Side-chain replacements in a minibinder against a rose ribonuclease H-like protein

The target was a putative ribonuclease H-like domain-containing protein from Rosa chinensis, possibly a single domain of it. Its site comprised several strands with their neighbouring helices and loops. All structures and binding changes described here were computed from modelled interfaces, and none was measured.

Target sequence: MTTRSGGLGVVIRDSNGTVVAGACGTCTDVASPVVVEALACRLACKVVVDNDLGPVMFKTDCLQVVQAICAEGEDTSVFGRIIDDISSLLSSLAGSFFSHVYRESNKLAHKVAKYALLSSAQVSWSGHVPPGLDGLFSTLCTR

Starting binder sequence: DEFELTDEELEELEAAASRMSADDLIRRIREYSRRRNFQIAEIFFFYLYIAAGRGRFYEAEIAI

Backbone model:
């Protein structure tokens, strides 16, 4: 009877810390939090590919996703298929890699994920921050 | 712990990185990220990005 839903948050910054692109979305009927984490990582890869933003350091607090991307095993689970998608996307992003960080490092992405879940939003952007997200970003985003 | 390079180790690493081709740098980034040596992977990433002549790189924050 329990349906699990998850929010996805992606924020892409340049080397000055300025937000230049991002995405948010939701997913339903997910088996576990680690599947939601993998979906968020895949979304980040898609944003980078779609906006020709490379090379990128991808930062996640989910060590299991990072370890799975580096593994050469075959995993036919939903999680494993998402990892295969990430690996395929990474193959077009030479020099890009996933790094594990503590949750405190990704606070804005957490806020974006929560916004997406609460509002059922599904959006990606580059340059201009979407209207519903303005309040989550610094005053630099209003310039 | 390999996350704490001495000044001498850092200098040697950066000198080596400055001599590497883009393909070599990409290979090293993959190698060290697989080994979870993210400090070293970041150094090679920085040199790859500088070699591309952009002076900037991108970081993606991901969360749920």
């Amino acid at each position: 009877m329990t349906t699990r839903s998850g929010g996805l948050g992606v924020v892409i910054r340049d080397s000055n810390g300025t937000v230049v692109a991002g995405a948010c979305g939701t997913c339903t009927d997910v088996a576990s939090p680690v599947v939601v984490e993998a979906l968020a990582c895949r979304l980040a890869c898609k944003v980078v590919v779609d906006n020709d933003l490379g090379p990128v350091m991808f930062k996640t607090d989910c060590l299991q996703v990072v370890q799975a991307i580096c593994a050469e095993g075959e995993d036919t689970s939903v999680f494993g298929r998402i990892i295969d998608d990430i690996s395929s996307l990474l193959s077009s992003l030479a020099g890009s890699f996933f790094s594990h960080v503590y949750r405190e490092s990704n606070k804005l992405a957490h806020k974006v994920a929560k916004y997406a879940l609460l509002s059922s939003a599904q959006v990606s952007w580059s340059g201009h921050v979407p209207p519903g997200l303005d309040g989550l970003f610094s005053t630099l985003c209003t310039r | 712990d390999e996350f704490e390079l001495t000044d001498e180790e850092l200098e040697e690493l950066e000198a080596a990185a400055s001599r590497m081709s883009a393909d070599d740098l990409i290979r090293r980034i993959r190698e060290y990220s697989r080994r979870r040596n993210f400090q070293i992977a970041e150094i090679f990433f920085f040199y790859l990005y500088i070699a591309a002549g952009r002076g900037r790189f991108y970081e993606a924050e991901i969360a749920i």

The 64-residue binder initially laid its second and third helices against the target around M57 and F97. Its single strand, residues 58 to 63, formed backbone hydrogen bonds with target G9, V11 and R13 on one side and M57 and K59 on the other. Each variant was made from the best design so far and compared with it.

1. F45→I/F57→W/E59→P/E61→S was predicted to be severely damaging. No reliable pose emerged, leaving only the old contacts to interpret. Binder F45 had covered target P55, V56, M57, G95 and F97, while E59 and E61 had formed salt bridges with target K59 and R13. Proline lacks a backbone NH and may also have disrupted strand pairing.

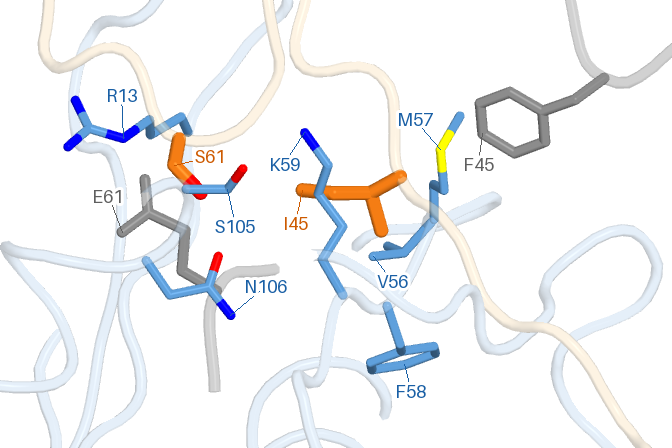
F45→I and E61→S laid onto the earlier pose near target R13, M57 and K59, with old side chains gray, new ones orange and target residues blue. The close-ups each come from a single predicted structure, whose polar contacts are dashed; the discussion ignores those that don't recur across predictions.

2. I26→M/A41→W/Y58→E/E61→V ranked far worse and could not be placed with confidence. Binder Y58 had rested against target I12, D14, V20, L53 and V56, so glutamate would bring a charge to a largely nonpolar patch, beside an aspartate. Tryptophan may also have been too large where A41 had met target F97.

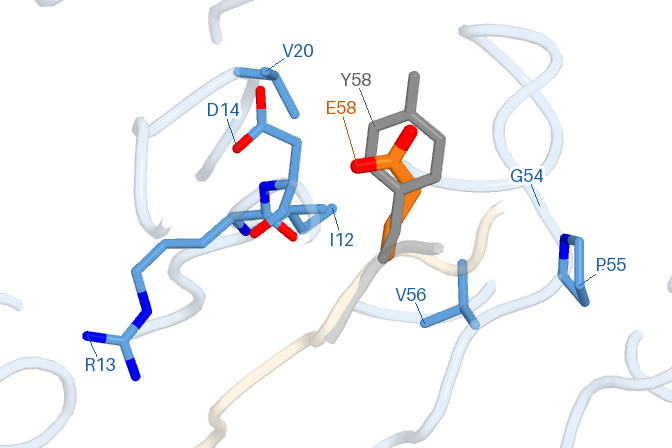
Y58→E with target I12, D14, V20 and V56.

3. The predicted effect of R36→H/R56→Q/E61→S/I64→N was negative, and the pose was uncertain. Neutral side chains could not preserve the salt bridges from binder R56 to target D14 or from binder E61 to target R13. Asparagine was also a polar substitute for I64, which had packed against target V36 and E37.

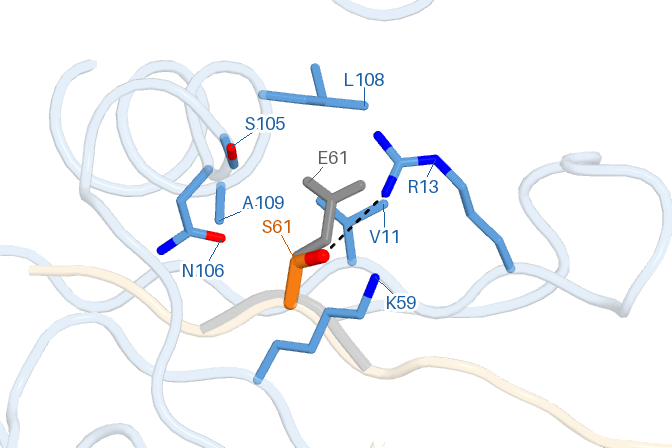
E61→S with target V11, R13 and N106.

4. I29→V/R54→I/A63→K was predicted to diminish binding, again without a dependable pose. Binder A63 had fitted against target A109 and H110 while pairing with G9, a space perhaps too tight for lysine. Isoleucine also lacked the side-chain donors with which binder R54 could bond to the backbone of target G54.

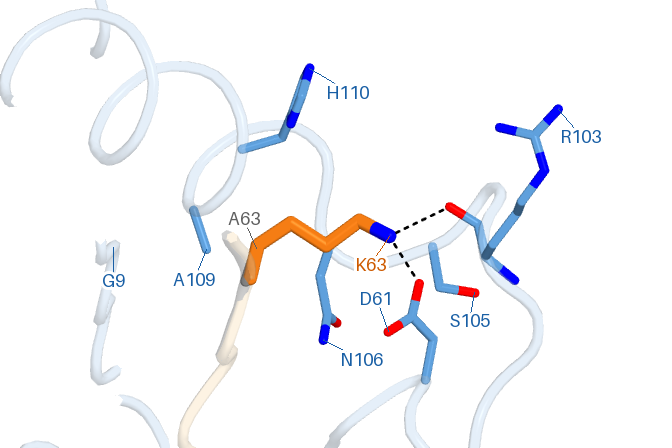
A63→K with target G9, A109 and H110.

5. Y49→E/R54→V/E61→H/I62→K ranked worse, and its placement was unresolved. Binder I62 had occupied a hydrophobic pocket of target A40, C41, A44, F58 and F98, where burying a lysine would probably be costly. The variant also gave up the ring of Y49, previously against target P55, and the acid at binder position 61.

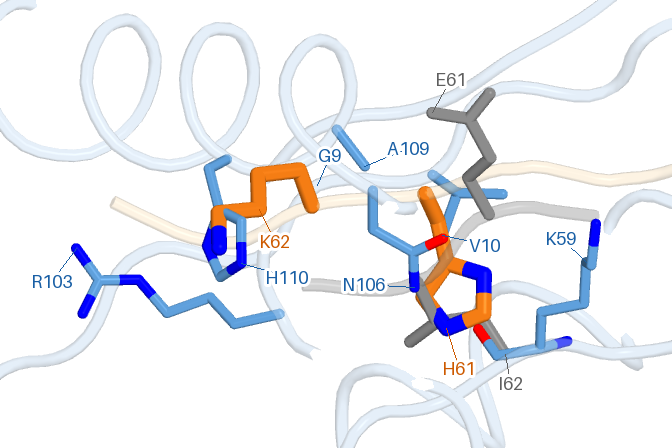
E61→H and I62→K laid onto the earlier pose near target V10, K59 and N106.

6. A41→P/F45→L/A60→R was predicted to destabilize the complex greatly, and no trustworthy pose was obtained. Proline could have distorted the binder helix beside target F97, while leucine offered less surface than F45. Binder A60 had packed against target F58 from within the paired strand, an unpromising place for a long, charged arginine.

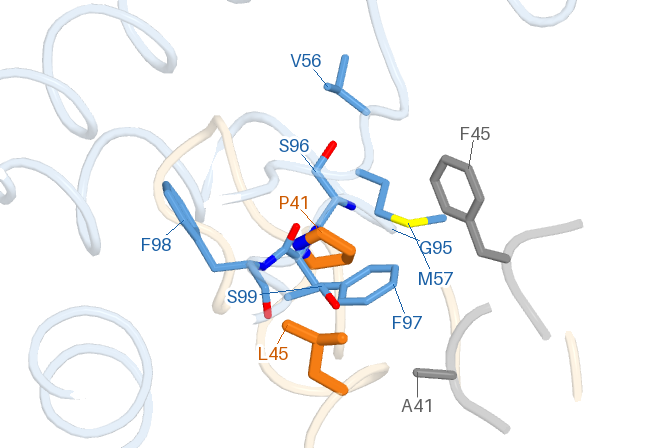
F45→L and A41→P laid onto the earlier pose near target V56, M57 and F97.

7. For S33→F/R56→I/E61→H/A63→F, the predicted effect was strongly negative. With no credible pose, the causes remained conjectural. Bulky rings replaced binder S33, beside target F97, and A63, beside target A109 and H110. The charges that had paired with target D14 and R13 were removed as well.

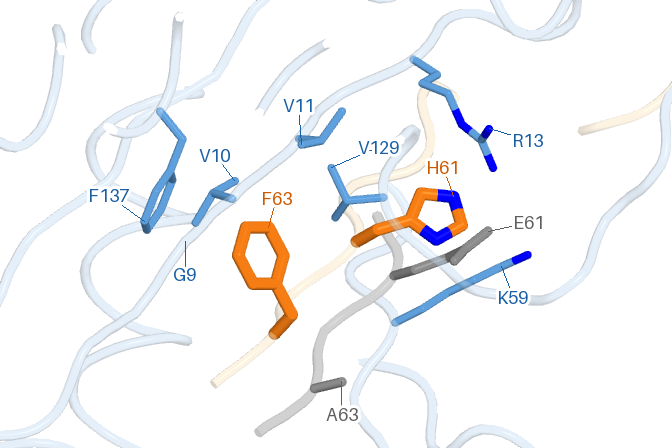
A63→F and E61→H with target G9, V11 and R13.

8. E59→T/A60→V/A63→G was predicted to be advantageous and became the best design so far. Binder V60 kept its contact with target F58 and also reached I12 and V56, apparently filling hydrophobic space. T59 lost the salt bridge to target K59 but added packing on M57, and G63 retained its backbone bond to target G9 while leaving A109 and H110. Threonine and valine both favor strands, although their contributions were not separated.

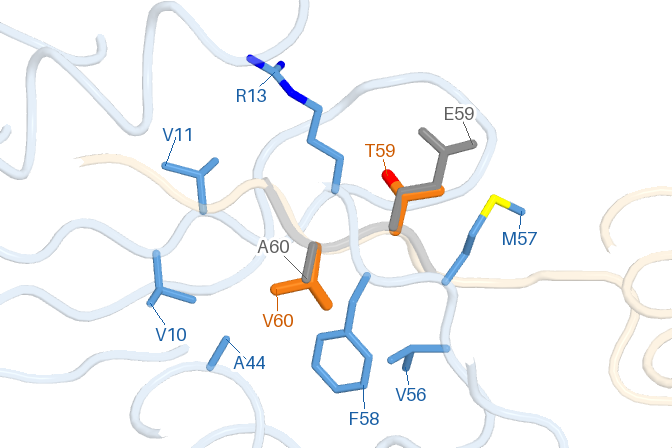
A60→V and E59→T with target R13, V56, M57 and F58.

9. I29→K/R36→K/F45→I/Y49→I ranked worse. Binder I45 made no steady contact where phenylalanine had covered target P55, V56, M57 and F97, and K36 lost arginine's hold on target Q67. I49 still touched target P55 but no longer bonded to its backbone. A new hydrogen bond from binder K29 to the backbone of target S96 apparently did not compensate.

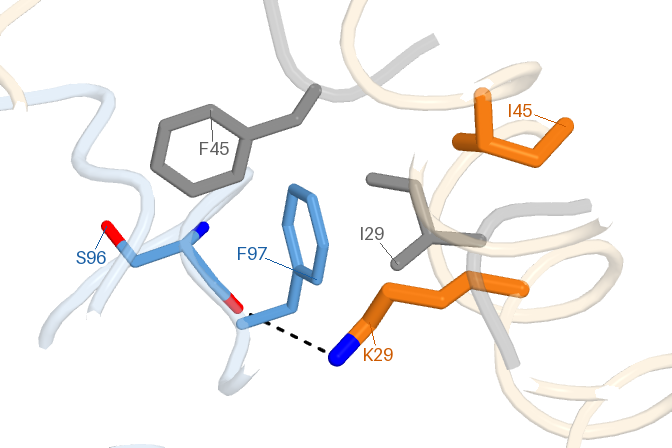
F45→I and I29→K near target S96 and F97, with the old binder laid onto the new pose.

10. E42→D/R54→K/E61→K was predicted to destabilize the complex. Binder K61 put a positive charge beside target R13, replacing a salt bridge with probable repulsion, and K54 lost the bond to the backbone of target G54. These losses seemingly outweighed the new salt bridge and hydrogen bond from binder D42 to target K59 and S99.

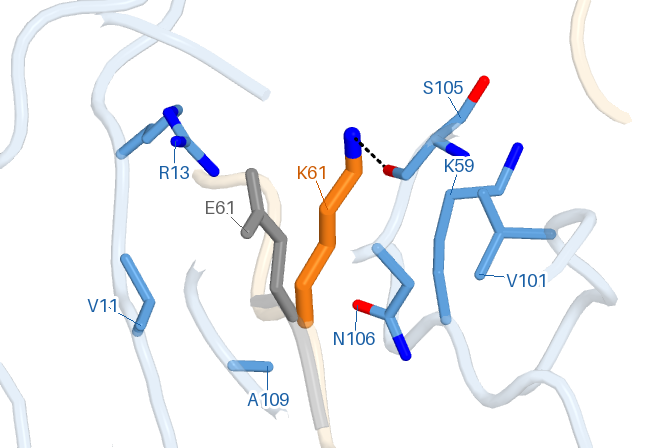
E61→K with target V11, R13 and S105.

11. S33→T/R36→G/G63→A/I64→V was predicted to be tolerated, ranking about the same, and was not retained. Binder A63 regained target A109 and H110, and V64 preserved the contacts of isoleucine. Position 33 shifted from target F97 to C70, while G36 lost target Q67. Either these changes mattered little or they offset one another.

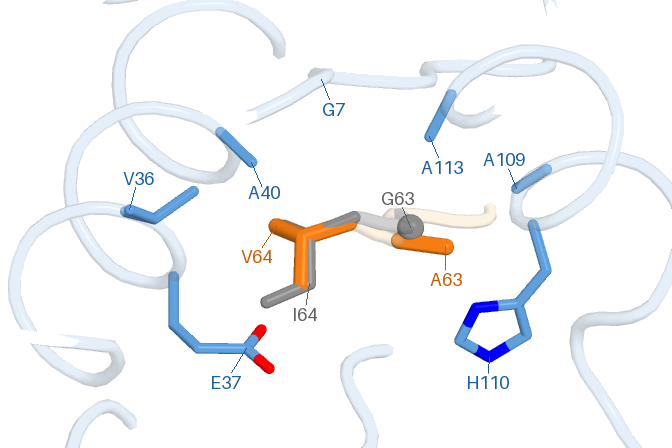
I64→V and G63→A with target V36, E37, A109 and H110.

12. A41→W/R54→M/V60→W/E61→W ranked far worse and yielded no convincing pose. Binder A41 had sat against target F97, and V60 among target I12, V56 and F58, so tryptophan probably overcrowded these sites. The side chains that had bonded to target G54 and R13 were also lost.

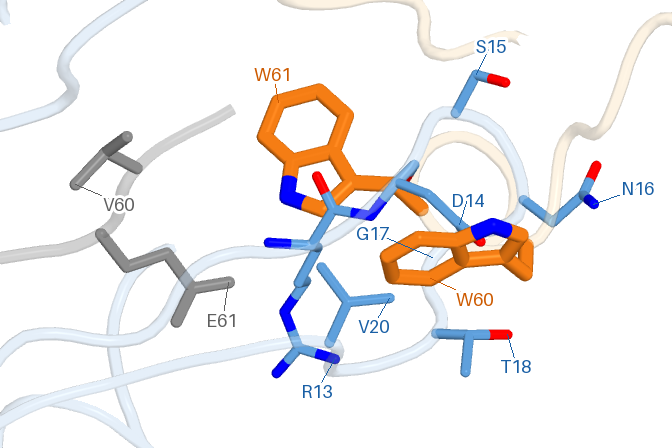
V60→W and E61→W laid onto the earlier pose near target R13, D14 and V20.

13. F45→M alone was predicted to diminish binding. Methionine touched the same target residues, P55, V56, M57 and F97, so local contacts did not explain the result. A flat, rigid ring may fit this surface better than a flexible chain. Elsewhere, binder R56 lost its salt bridge to target D14, and T59 its packing on target K59.

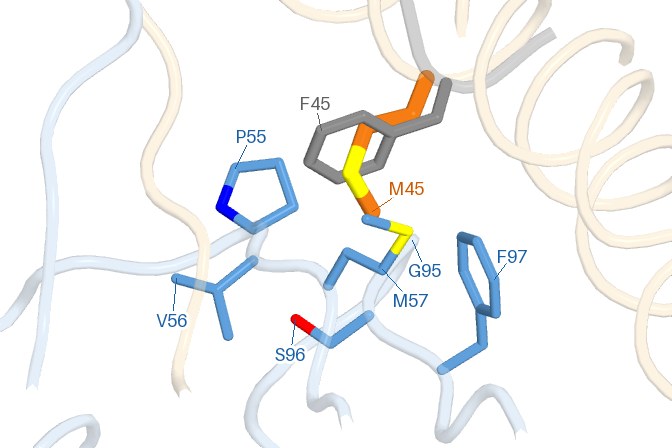
F45→M with target P55, V56, M57 and F97.

14. L48→Y alone was predicted to boost binding and was carried forward. Leucine had touched only target P55, whereas tyrosine also packed on A94 and G95 and hydrogen-bonded to the A94 backbone. Its longer reach and polar tip apparently suited this exposed loop, although binder I26 lost its packing there.

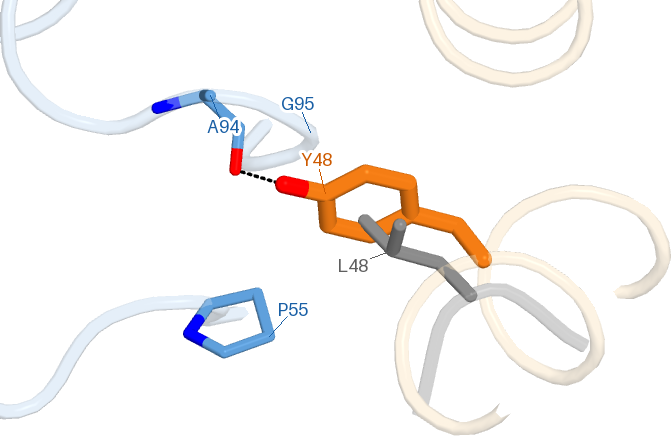
L48→Y with target P55, A94 and G95.

15. F3→Y/I26→N/Y58→F/E61→D ranked better and became the best design so far. Where isoleucine had only grazed the target, binder N26 packed on A94 and bonded to the G95 backbone. F58 stayed against target I12, D14, V20 and L53, suggesting that the hydroxyl was dispensable, and the shorter D61 kept the salt bridge to target R13. Binder position 3 made no steady contact in either form. No single replacement could be credited.

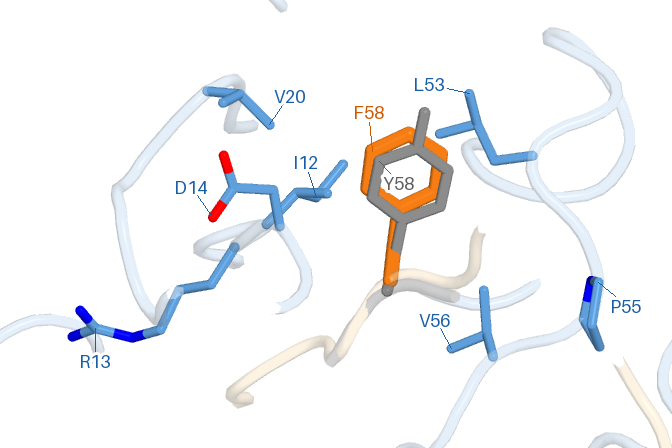
Y58→F with target I12, D14, V20 and L53.

16. F57→L/F58→I/D61→N/I64→V was predicted to be damaging. Binder I58 touched target V56 but lost the ring's packing on I12, D14, V20 and L53, and L57 kept target S15 while losing M57. N61 exchanged the salt bridge to target R13 for hydrogen bonds to R13 and N106. V64 again preserved its contacts, so the lost rings and charge were the likelier causes.

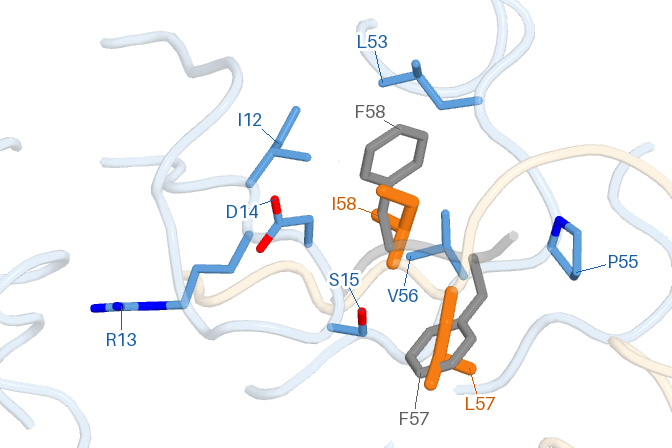
F58→I and F57→L with target I12, D14, S15 and V56.

The best design overall was variant 15, carrying F3→Y/I26→N/L48→Y/Y58→F/E59→T/A60→V/E61→D/A63→G. It ranked far better than the starting binder, and its interface was predicted with confidence.

Final binder sequence: DEYELTDEELEELEAAASRMSADDLNRRIREYSRRRNFQIAEIFFFYYYIAAGRGRFFTVDIGI

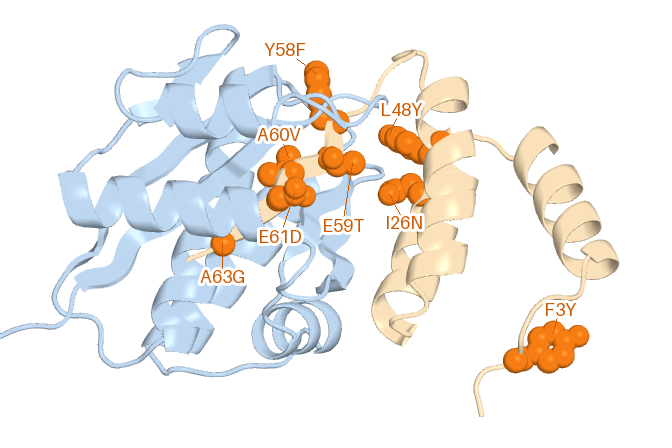
The final complex, with the target pale blue, the binder pale orange and side chains that differ from the start as orange spheres.

For this target, the predictions favored a binder strand paired along both edges, with side chains matched to the available space. This meant an aromatic ring at 58 against target I12, V20 and L53, threonine at 59, valine at 60, an acid at 61 facing target R13, and isoleucine at 62 in the pocket by target A40 and F58. Glycine or alanine suited binder position 63, and isoleucine or valine position 64.

Outside the strand, they favored phenylalanine at binder position 45 and tyrosine at 48, the only choices tested singly. Alanine at 41, arginine at 54 and a hydrogen-bonding residue at 26 completed the preferred pattern. On the weaker evidence of combined replacements, the features to avoid were proline in the strand or contacting helix, bulk at 41, 60 or 63, charge at 58 or 62, and a neutral or positive side chain opposite target R13.